Side-chain changes in a nanobody directed at V-type ATP synthase subunit F

The starting design is a nanobody that sits against a strand and nearby helical surface of its target, V-type ATP synthase subunit F from the TACK group, mainly through its CDR3 loop. All structures and binding outcomes described here come from computation, and none has been measured. Residues are numbered sequentially along each chain, without an antibody numbering scheme.

Target sequence: MGTSLRVSKGTIAVVGDETFVLGFRVAGAKKYFVVDVSAPEGVLKNELAQIFNSIYNDPDINLVIVHDALKSIVDKIRRALTHPLVIYVPDIKTASKMDVKEYYSSLIRRYLGISLELR

Starting nanobody: QVQLVESGGGSVQAGGSLRLSCVASGDTSSIKNVGWFRQAPGKEREGVAALTPKFGITYYADSVKGRFTVSLDNAKNTVYLQMNSLKPEDTALYYCAAGGITPLGIPSPGDFAYWGQGTQVTVSA

Folding the sequences together gives this model.
């Protein structure tokens, strides 16, 4: 694959509940998968398996941001670590929208850059 | 498990309208995402429109935005694609698709587990 470092639409997927994924939409992420992070493990496992199958079939996705409540299940179903890069991010329920936007934007810039370098 | 049957295709002149229907049967309670794809001869299958019913969120390809409308009738388990101001470039085999995940943003074929056999739309100049 070519190695030109750039950030583009469709290179970032976000997996979490509605408020989590909407936070990353404000920060520029373009592909999202909504789950109920409090759902029973069996329901979550089936749905997350389908989500990661979709992610793996999309070569344009370089970074996957996952709500950290899902870590134990996602670690069991995801494949090799080099592409796409999967990171687990806690759901930040802090005081202001500006703080949340800046926090998520900095995560995207940091980890997308790393993911593109590792490709 | 889920069967999808498209109808409503046909031939029209440019500027005309067609409404495609897609009836879902089987385990329809597992469906969280529906969409329409099309494939013209010699081209890759492309996403046209998608709808995530729980959130009421729609997606449209730039080439059809403002002309096509996706909608759902839950009582009939039927997805519609209203196509207005049709152009010869819209000529394609149109597929209904459904899946059990809730993607938002650009739809891709991998988001959908179930596919219809397609209905032909032909738009003459």
């Amino acid at each position: 694959m070519g190695t030109s470092l750039r950030v583009s639409k469709g290179t970032i997927a976000v997996v979490g509940d509605e408020t989590f994924v909407l936070g990353f939409r404000v920060a520029g992420a373009k592909k999202y998968f909504v789950v109920d992070v409090s759902a029973p493990e069996g329901v979550l496992k089936n749905e997350l398996a389908q989500i990661f199958n979709s992610i793996y079939n999309d070569p344009d996705i370089n970074l996957v941001i996952v709500h950290d409540a899902l870590k134990s299940i996602v670690d069991k179903i995801r494949r090799a670590l080099t592409h796409p890069l999967v990171i687990y991010v806690p759901d930040i329920k802090t005081a202001s929208k500006m703080d949340v936007k800046e926090y998520y934007s900095s995560l995207i810039r940091r980890y997308l850059g790393i993911s593109l370098e590792l490709r | 498990q889920v069967q999808l049957v498209e109808s409503g295709g046909g031939s029209v002149q440019a500027g005309g309208s067609l409404r495609l229907s897609c009836v879902a049967s089987g385990d329809t309670s597992s469906i969280k995402n529906v969409g329409w794809f099309r494939q013209a001869p010699g081209k890759e299958r492309e996403g046209v429109a998608a709808l995530t019913p729980k959130f009421g969120i729609t997606y449209y390809a730039d080439s059809v935005k403002g002309r096509f409308t996706v909608s759902l009738d839950n009582a009939k388990n039927t997805v519609y694609l209203q196509m207005n101001s049709l152009k010869p470039e819209d000529t394609a085999l149109y597929y209904c698709a459904a899946g059990g995940i809730t993607p938002l943003g650009i739809p891709s074929p991998g988001d959908f587990a179930y596919w219809g056999q397609g209905t032909q739309v032909t738009v003459s100049a």

In CDR3, T102 and L104 form backbone-to-backbone hydrogen bonds with the target's strand residues V34 and Y32, and the backbone of I106 bonds to target K31. Binder P103 rests on target F33, while I101 fits against F33 and the helical Q50 and I51. Binder D111 forms a salt bridge with target K31 and a hydrogen bond with S54. Outside CDR3, binder K32 (CDR1) pairs with target E47, and F55 (CDR2) lies against E18 and V34. Each variant is made from, and compared with, the best design so far, called the reference. Every change is in the binder.

The first variant carries D111N, and predicted binding is much weaker. No reliable pose is obtained. Asparagine is close to aspartate in size and can still form hydrogen bonds, but it is neutral, which suggests that the salt bridge to target K31 matters. The starting design remains the reference.

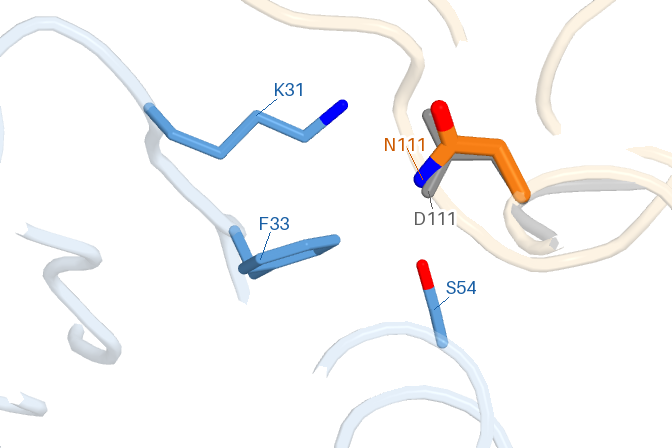
D111N laid onto the earlier design's pose near target K31, F33 and S54, with the old side chain in gray, the new one in orange and target residues in blue. The close-ups each come from a single predicted structure, whose polar contacts are dashed; the discussion ignores those that don't recur across predictions.

With L104I and G110Y together, computed binding goes up sharply. I104 keeps the backbone bond and packing with target Y32 but no longer reaches V34. G110 only grazed target S54, whereas the tyrosine ring lies against both S54 and N57. Covering this helical surface is a plausible source of the gain, although the pair does not separate the two effects. Both changes are carried forward.

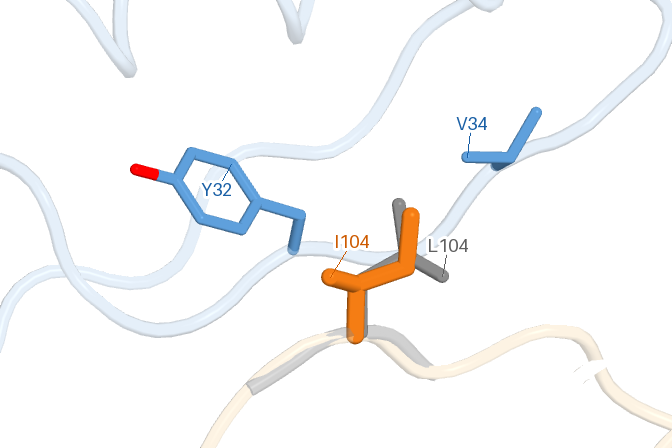
L104I beside target Y32 and V34.

D111N, made on the new reference, is predicted to destabilize the complex severely. The aspartate's links to target K31 and S54 again give way to an uncertain pose, so the neighboring tyrosine apparently cannot make up for the missing charge.

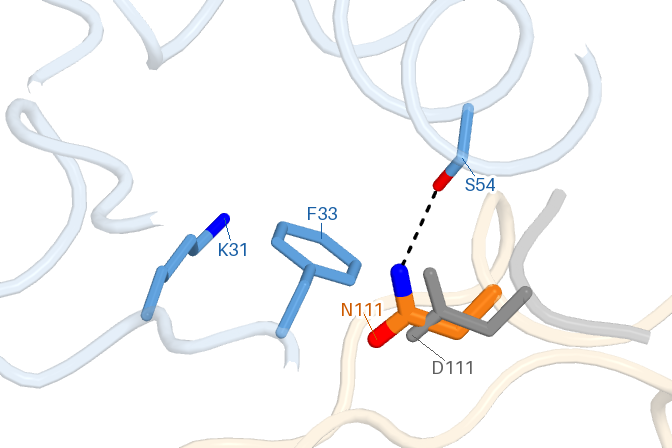
D111N near target K31, F33 and S54.

The variant combining G100R and T102I outperforms the reference in silico. R100 lies against target Q50, where glycine made only glancing contact with E47 and Q50. I102 keeps the backbone bond and packing with target V34, and replacing threonine's hydroxyl with hydrocarbon may suit that nonpolar partner. Neither change can be credited alone, and the pair enters the reference.

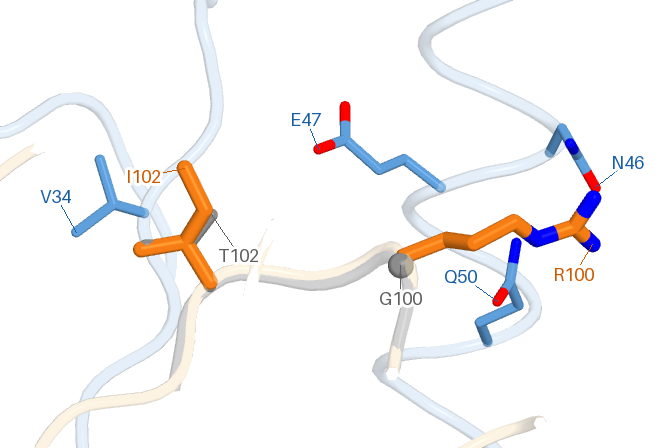
G100R and T102I with target V34, N46, E47 and Q50.

Y110G returns that position to glycine, and computed binding drops steeply. The ring that covered target S54 and N57 is gone, and the binder can no longer be placed with confidence. This single change shows that the reference depends on Y110 and supports a role for it in the earlier gain.

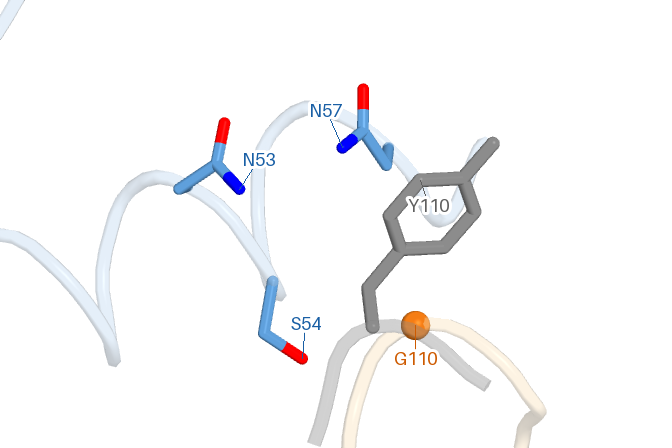
Y110G near target N53, S54 and N57.

When R100T accompanies Y110G, predicted binding is also far weaker than for the reference. Here a pose is obtained, in which T100 hydrogen-bonds to target Q50 and the G110 backbone bonds to S54. These polar contacts do not appear to replace the ring's packing, and the effect of threonine itself remains unresolved.

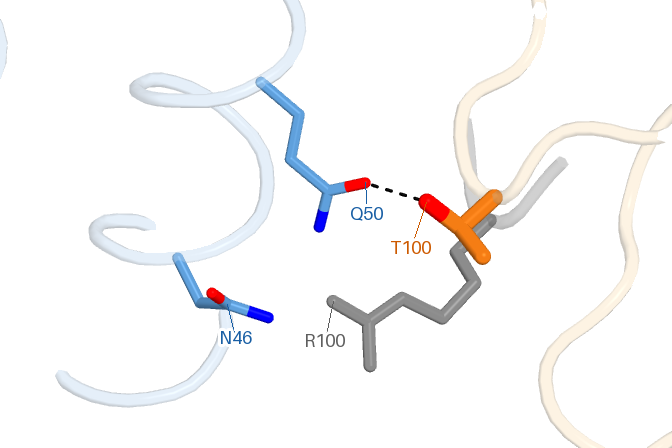
R100T beside target N46 and Q50.

The I104S variant underperforms by a wide margin in silico and has no dependable pose. Isoleucine lay against target Y32 while its backbone paired with the same residue. Serine could in principle keep that backbone bond, but it offers little nonpolar surface and may hold the loop less firmly in an extended shape.

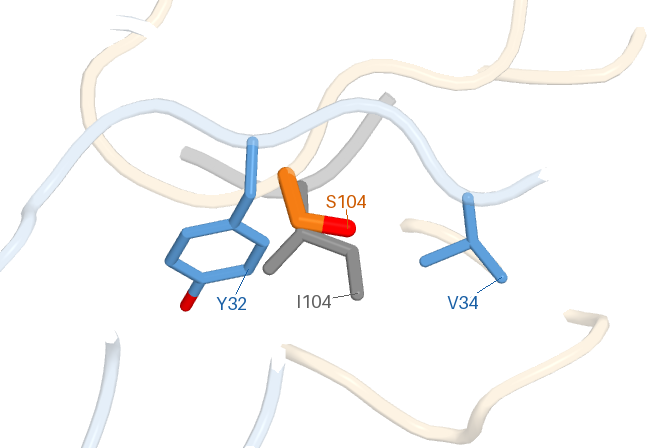
I104S near target Y32 and V34.

I104F, at the same position, makes predicted binding much weaker. Phenylalanine retains the backbone bond and packing with target Y32 and adds contact with V34, so the contacts do not explain the loss. Together with serine, it suggests that the site prefers a medium-sized aliphatic side chain.

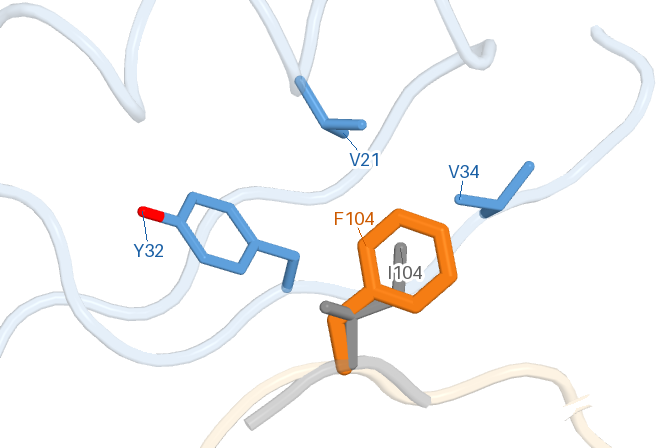
I104F with target V21, Y32 and V34.

Pairing I102F with Y110N is predicted to destabilize the complex greatly. Without a trustworthy pose, neither the contact of position 102 with target V34 nor that of position 110 with S54 and N57 can be followed. Phenylalanine may crowd the strand, asparagine may cover too little of the helix, or both.

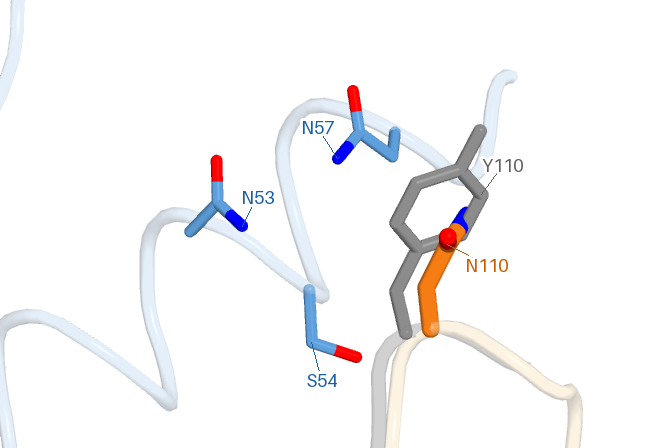
Y110N near target N53, S54 and N57.

For S108F with Y110W, computed binding falls a long way. S108 only brushed target K31 and S54, close to where Y110 and D111 bind, and the variant yields no convincing pose. Two enlarged side chains may overfill this region, but the result does not rule out either one alone.

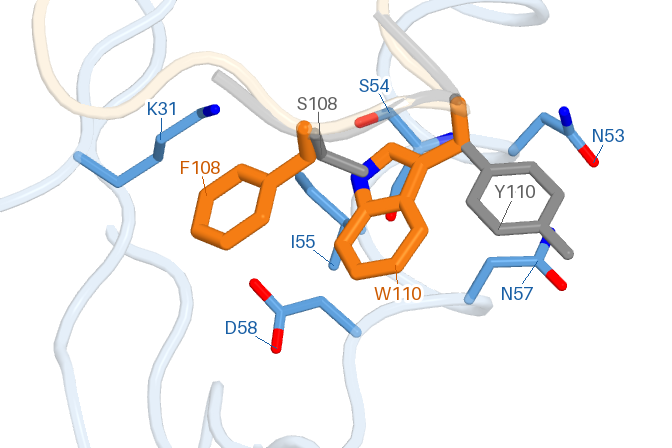
S108F and Y110W laid onto the earlier design's pose near target K31, N53, S54, I55, N57 and D58.

The variant with F55R and I104L underperforms the reference in silico. R55 forms a salt bridge with target E18 but gives up phenylalanine's contact with V34, while L104 keeps its hold on Y32 and regains V34. The new charge pair is not enough to improve this combination. Lost aromatic packing or a poorer fit of leucine could each be responsible.

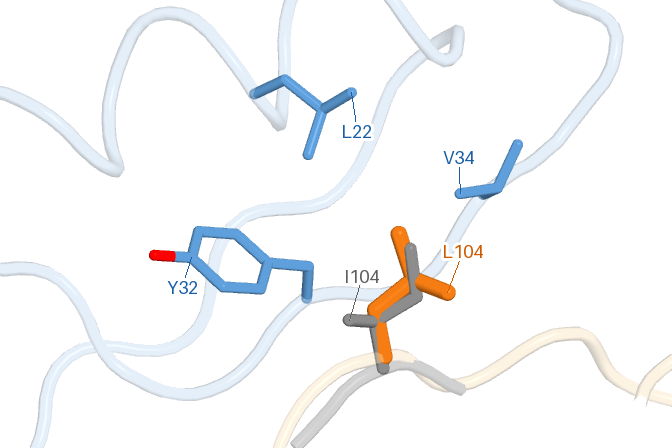
I104L with target L22, Y32 and V34.

K32R, in the binder's CDR1, leaves predicted binding about the same. Arginine forms the salt bridge with target E47 just as lysine does, so the two positive side chains seem interchangeable here. The reference keeps lysine.

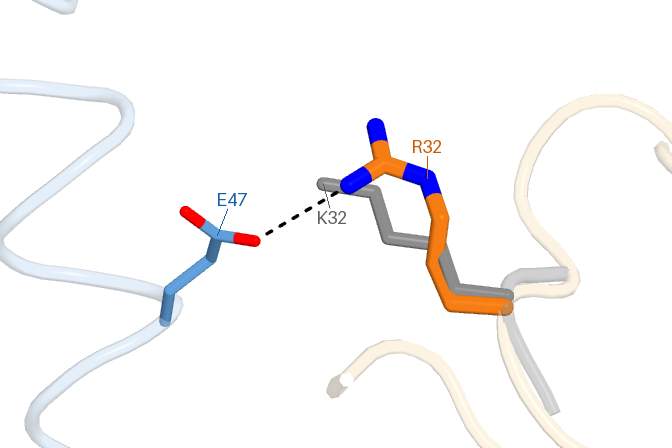
K32R beside target E47.

With R100P and I101F, predicted binding is far weaker and the pose is uncertain. In the reference, R100 lies on target Q50 and I101 fits among F33, Q50 and I51. Proline restricts the backbone, and phenylalanine may be too large for the space between strand and helix, but their effects cannot be told apart.

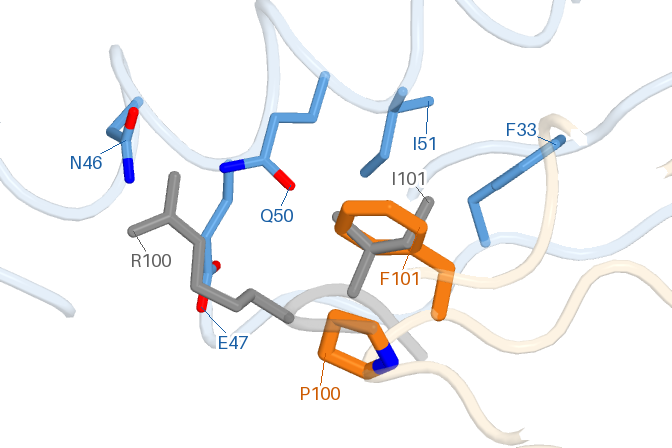
R100P and I101F near target F33, N46, E47, Q50 and I51.

P103V is predicted to stabilize the complex. Proline touched target F33, whereas valine packs against both F33 and K31. Valine also favors extended backbone geometry, which probably suits a segment running alongside the target strand. The salt bridge from binder K32 to target E47 disappears despite the gain, suggesting that it is dispensable. V103 is carried forward.

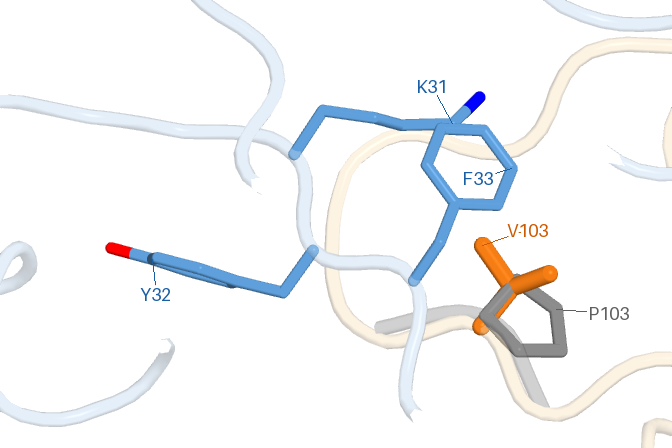
P103V with target K31, Y32 and F33.

After G105S, computed binding goes down. Glycine scarcely met the target's loop residue K30, while serine lies against K31. Binder V103 loses its packing on K31, and I106 loses its backbone bond to it. Y110 gains a backbone bond to target S54 and contact with D58, but this apparently does not compensate. Glycine may permit a loop shape that serine disturbs.

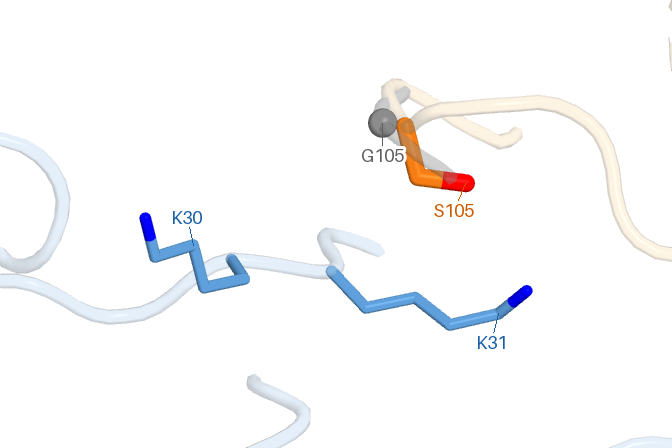
G105S near target K30 and K31.

Combining Y110F and D111E leaves computed binding essentially level. F110 covers target S54 and N57 as tyrosine does. E111 preserves the salt bridge to K31 and the hydrogen bond to S54 while packing against both and against F33. Binder I101 also reaches target E47, and I104 reaches R25, with no net benefit. The ring and the negative charge thus seem more important than the hydroxyl or the acid's length. The reference is unchanged.

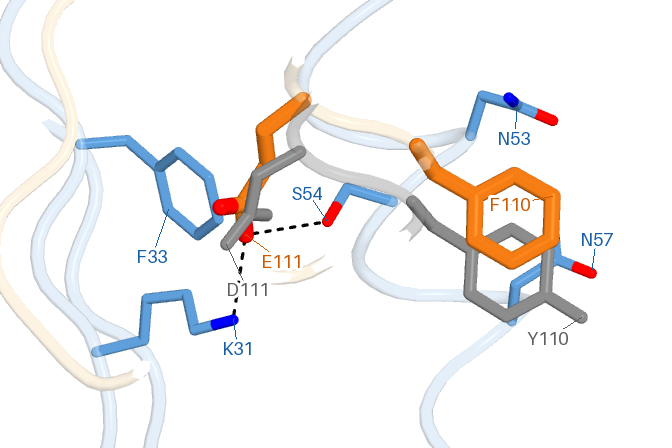
Y110F and D111E with target K31, F33, N53, S54 and N57.

R100N makes no appreciable difference to predicted binding. In the current reference R100 hydrogen-bonds to target Q50, which the shorter asparagine hardly reaches, and the salt bridge between binder K32 and target E47 returns. Either the two effects offset each other or neither contributes much. Arginine is retained.

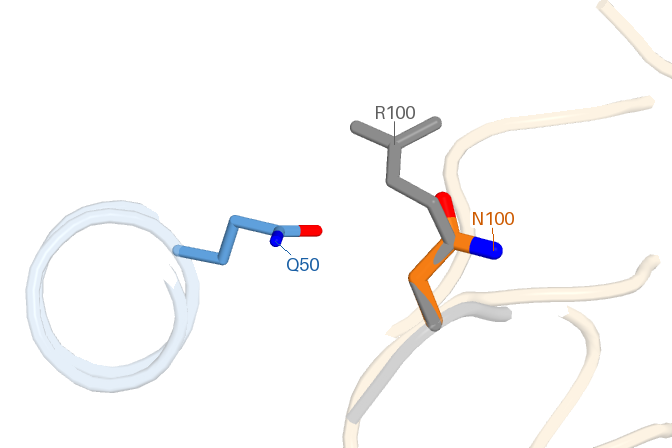
R100N beside target Q50.

The R100Y variant performs on a par with the reference in silico. Tyrosine packs against target Q50 in place of the hydrogen bond, and binder K32 again pairs with target E47. Position 100 therefore appears tolerant of quite different side chains, and arginine stays.

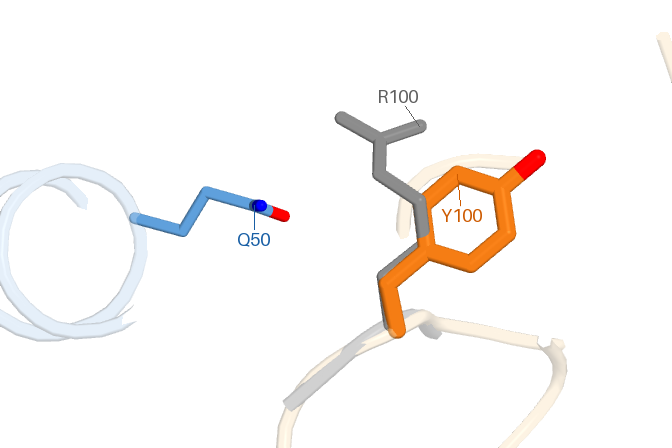
R100Y beside target Q50.

The best design overall carries G100R, T102I, P103V, L104I and G110Y, all in CDR3. Its predicted binding is much stronger than that of the starting design, and its interface is modelled with confidence.

Final nanobody: QVQLVESGGGSVQAGGSLRLSCVASGDTSSIKNVGWFRQAPGKEREGVAALTPKFGITYYADSVKGRFTVSLDNAKNTVYLQMNSLKPEDTALYYCAAGRIIVIGIPSPYDFAYWGQGTQVTVSA

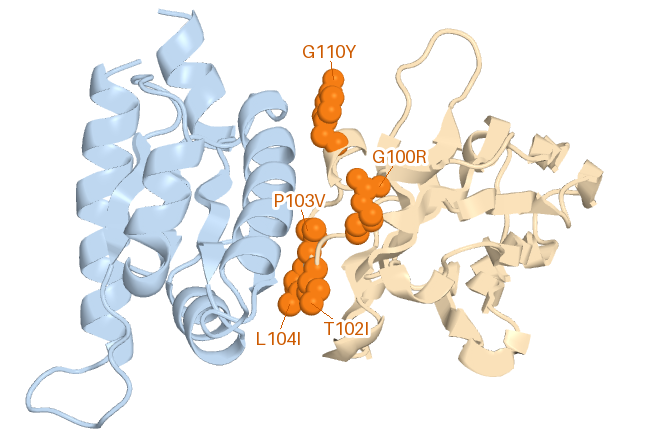
The final complex, with the target in pale blue, the binder in pale orange and side chains that differ from the start as orange spheres.

Against this target, the predictions favor a CDR3 that pairs its backbone with the target's Y32 and V34 and presents medium-sized aliphatic side chains: I101 between strand and helix, I102 on V34, V103 on K31 and F33, and I104 on Y32. They favor an acid at binder position 111, facing target K31, and a tyrosine at 110, over S54 and N57, with glutamate and phenylalanine tolerated there as a pair. Glycine is preferred to serine at 105, and F55 is best left on target E18 and V34, although it was changed only in combination. Position 100 accepts arginine, asparagine or tyrosine, and position 32 either lysine or arginine.

The predictions disfavor neutralizing position 111, removing the ring at 110, and placing serine or phenylalanine at 104. Bulky aromatics at 101, 102 and 108, tryptophan at 110 and proline at 100 also warrant caution, though each appears only alongside another change. Additional contacts alone do not reliably raise computed binding.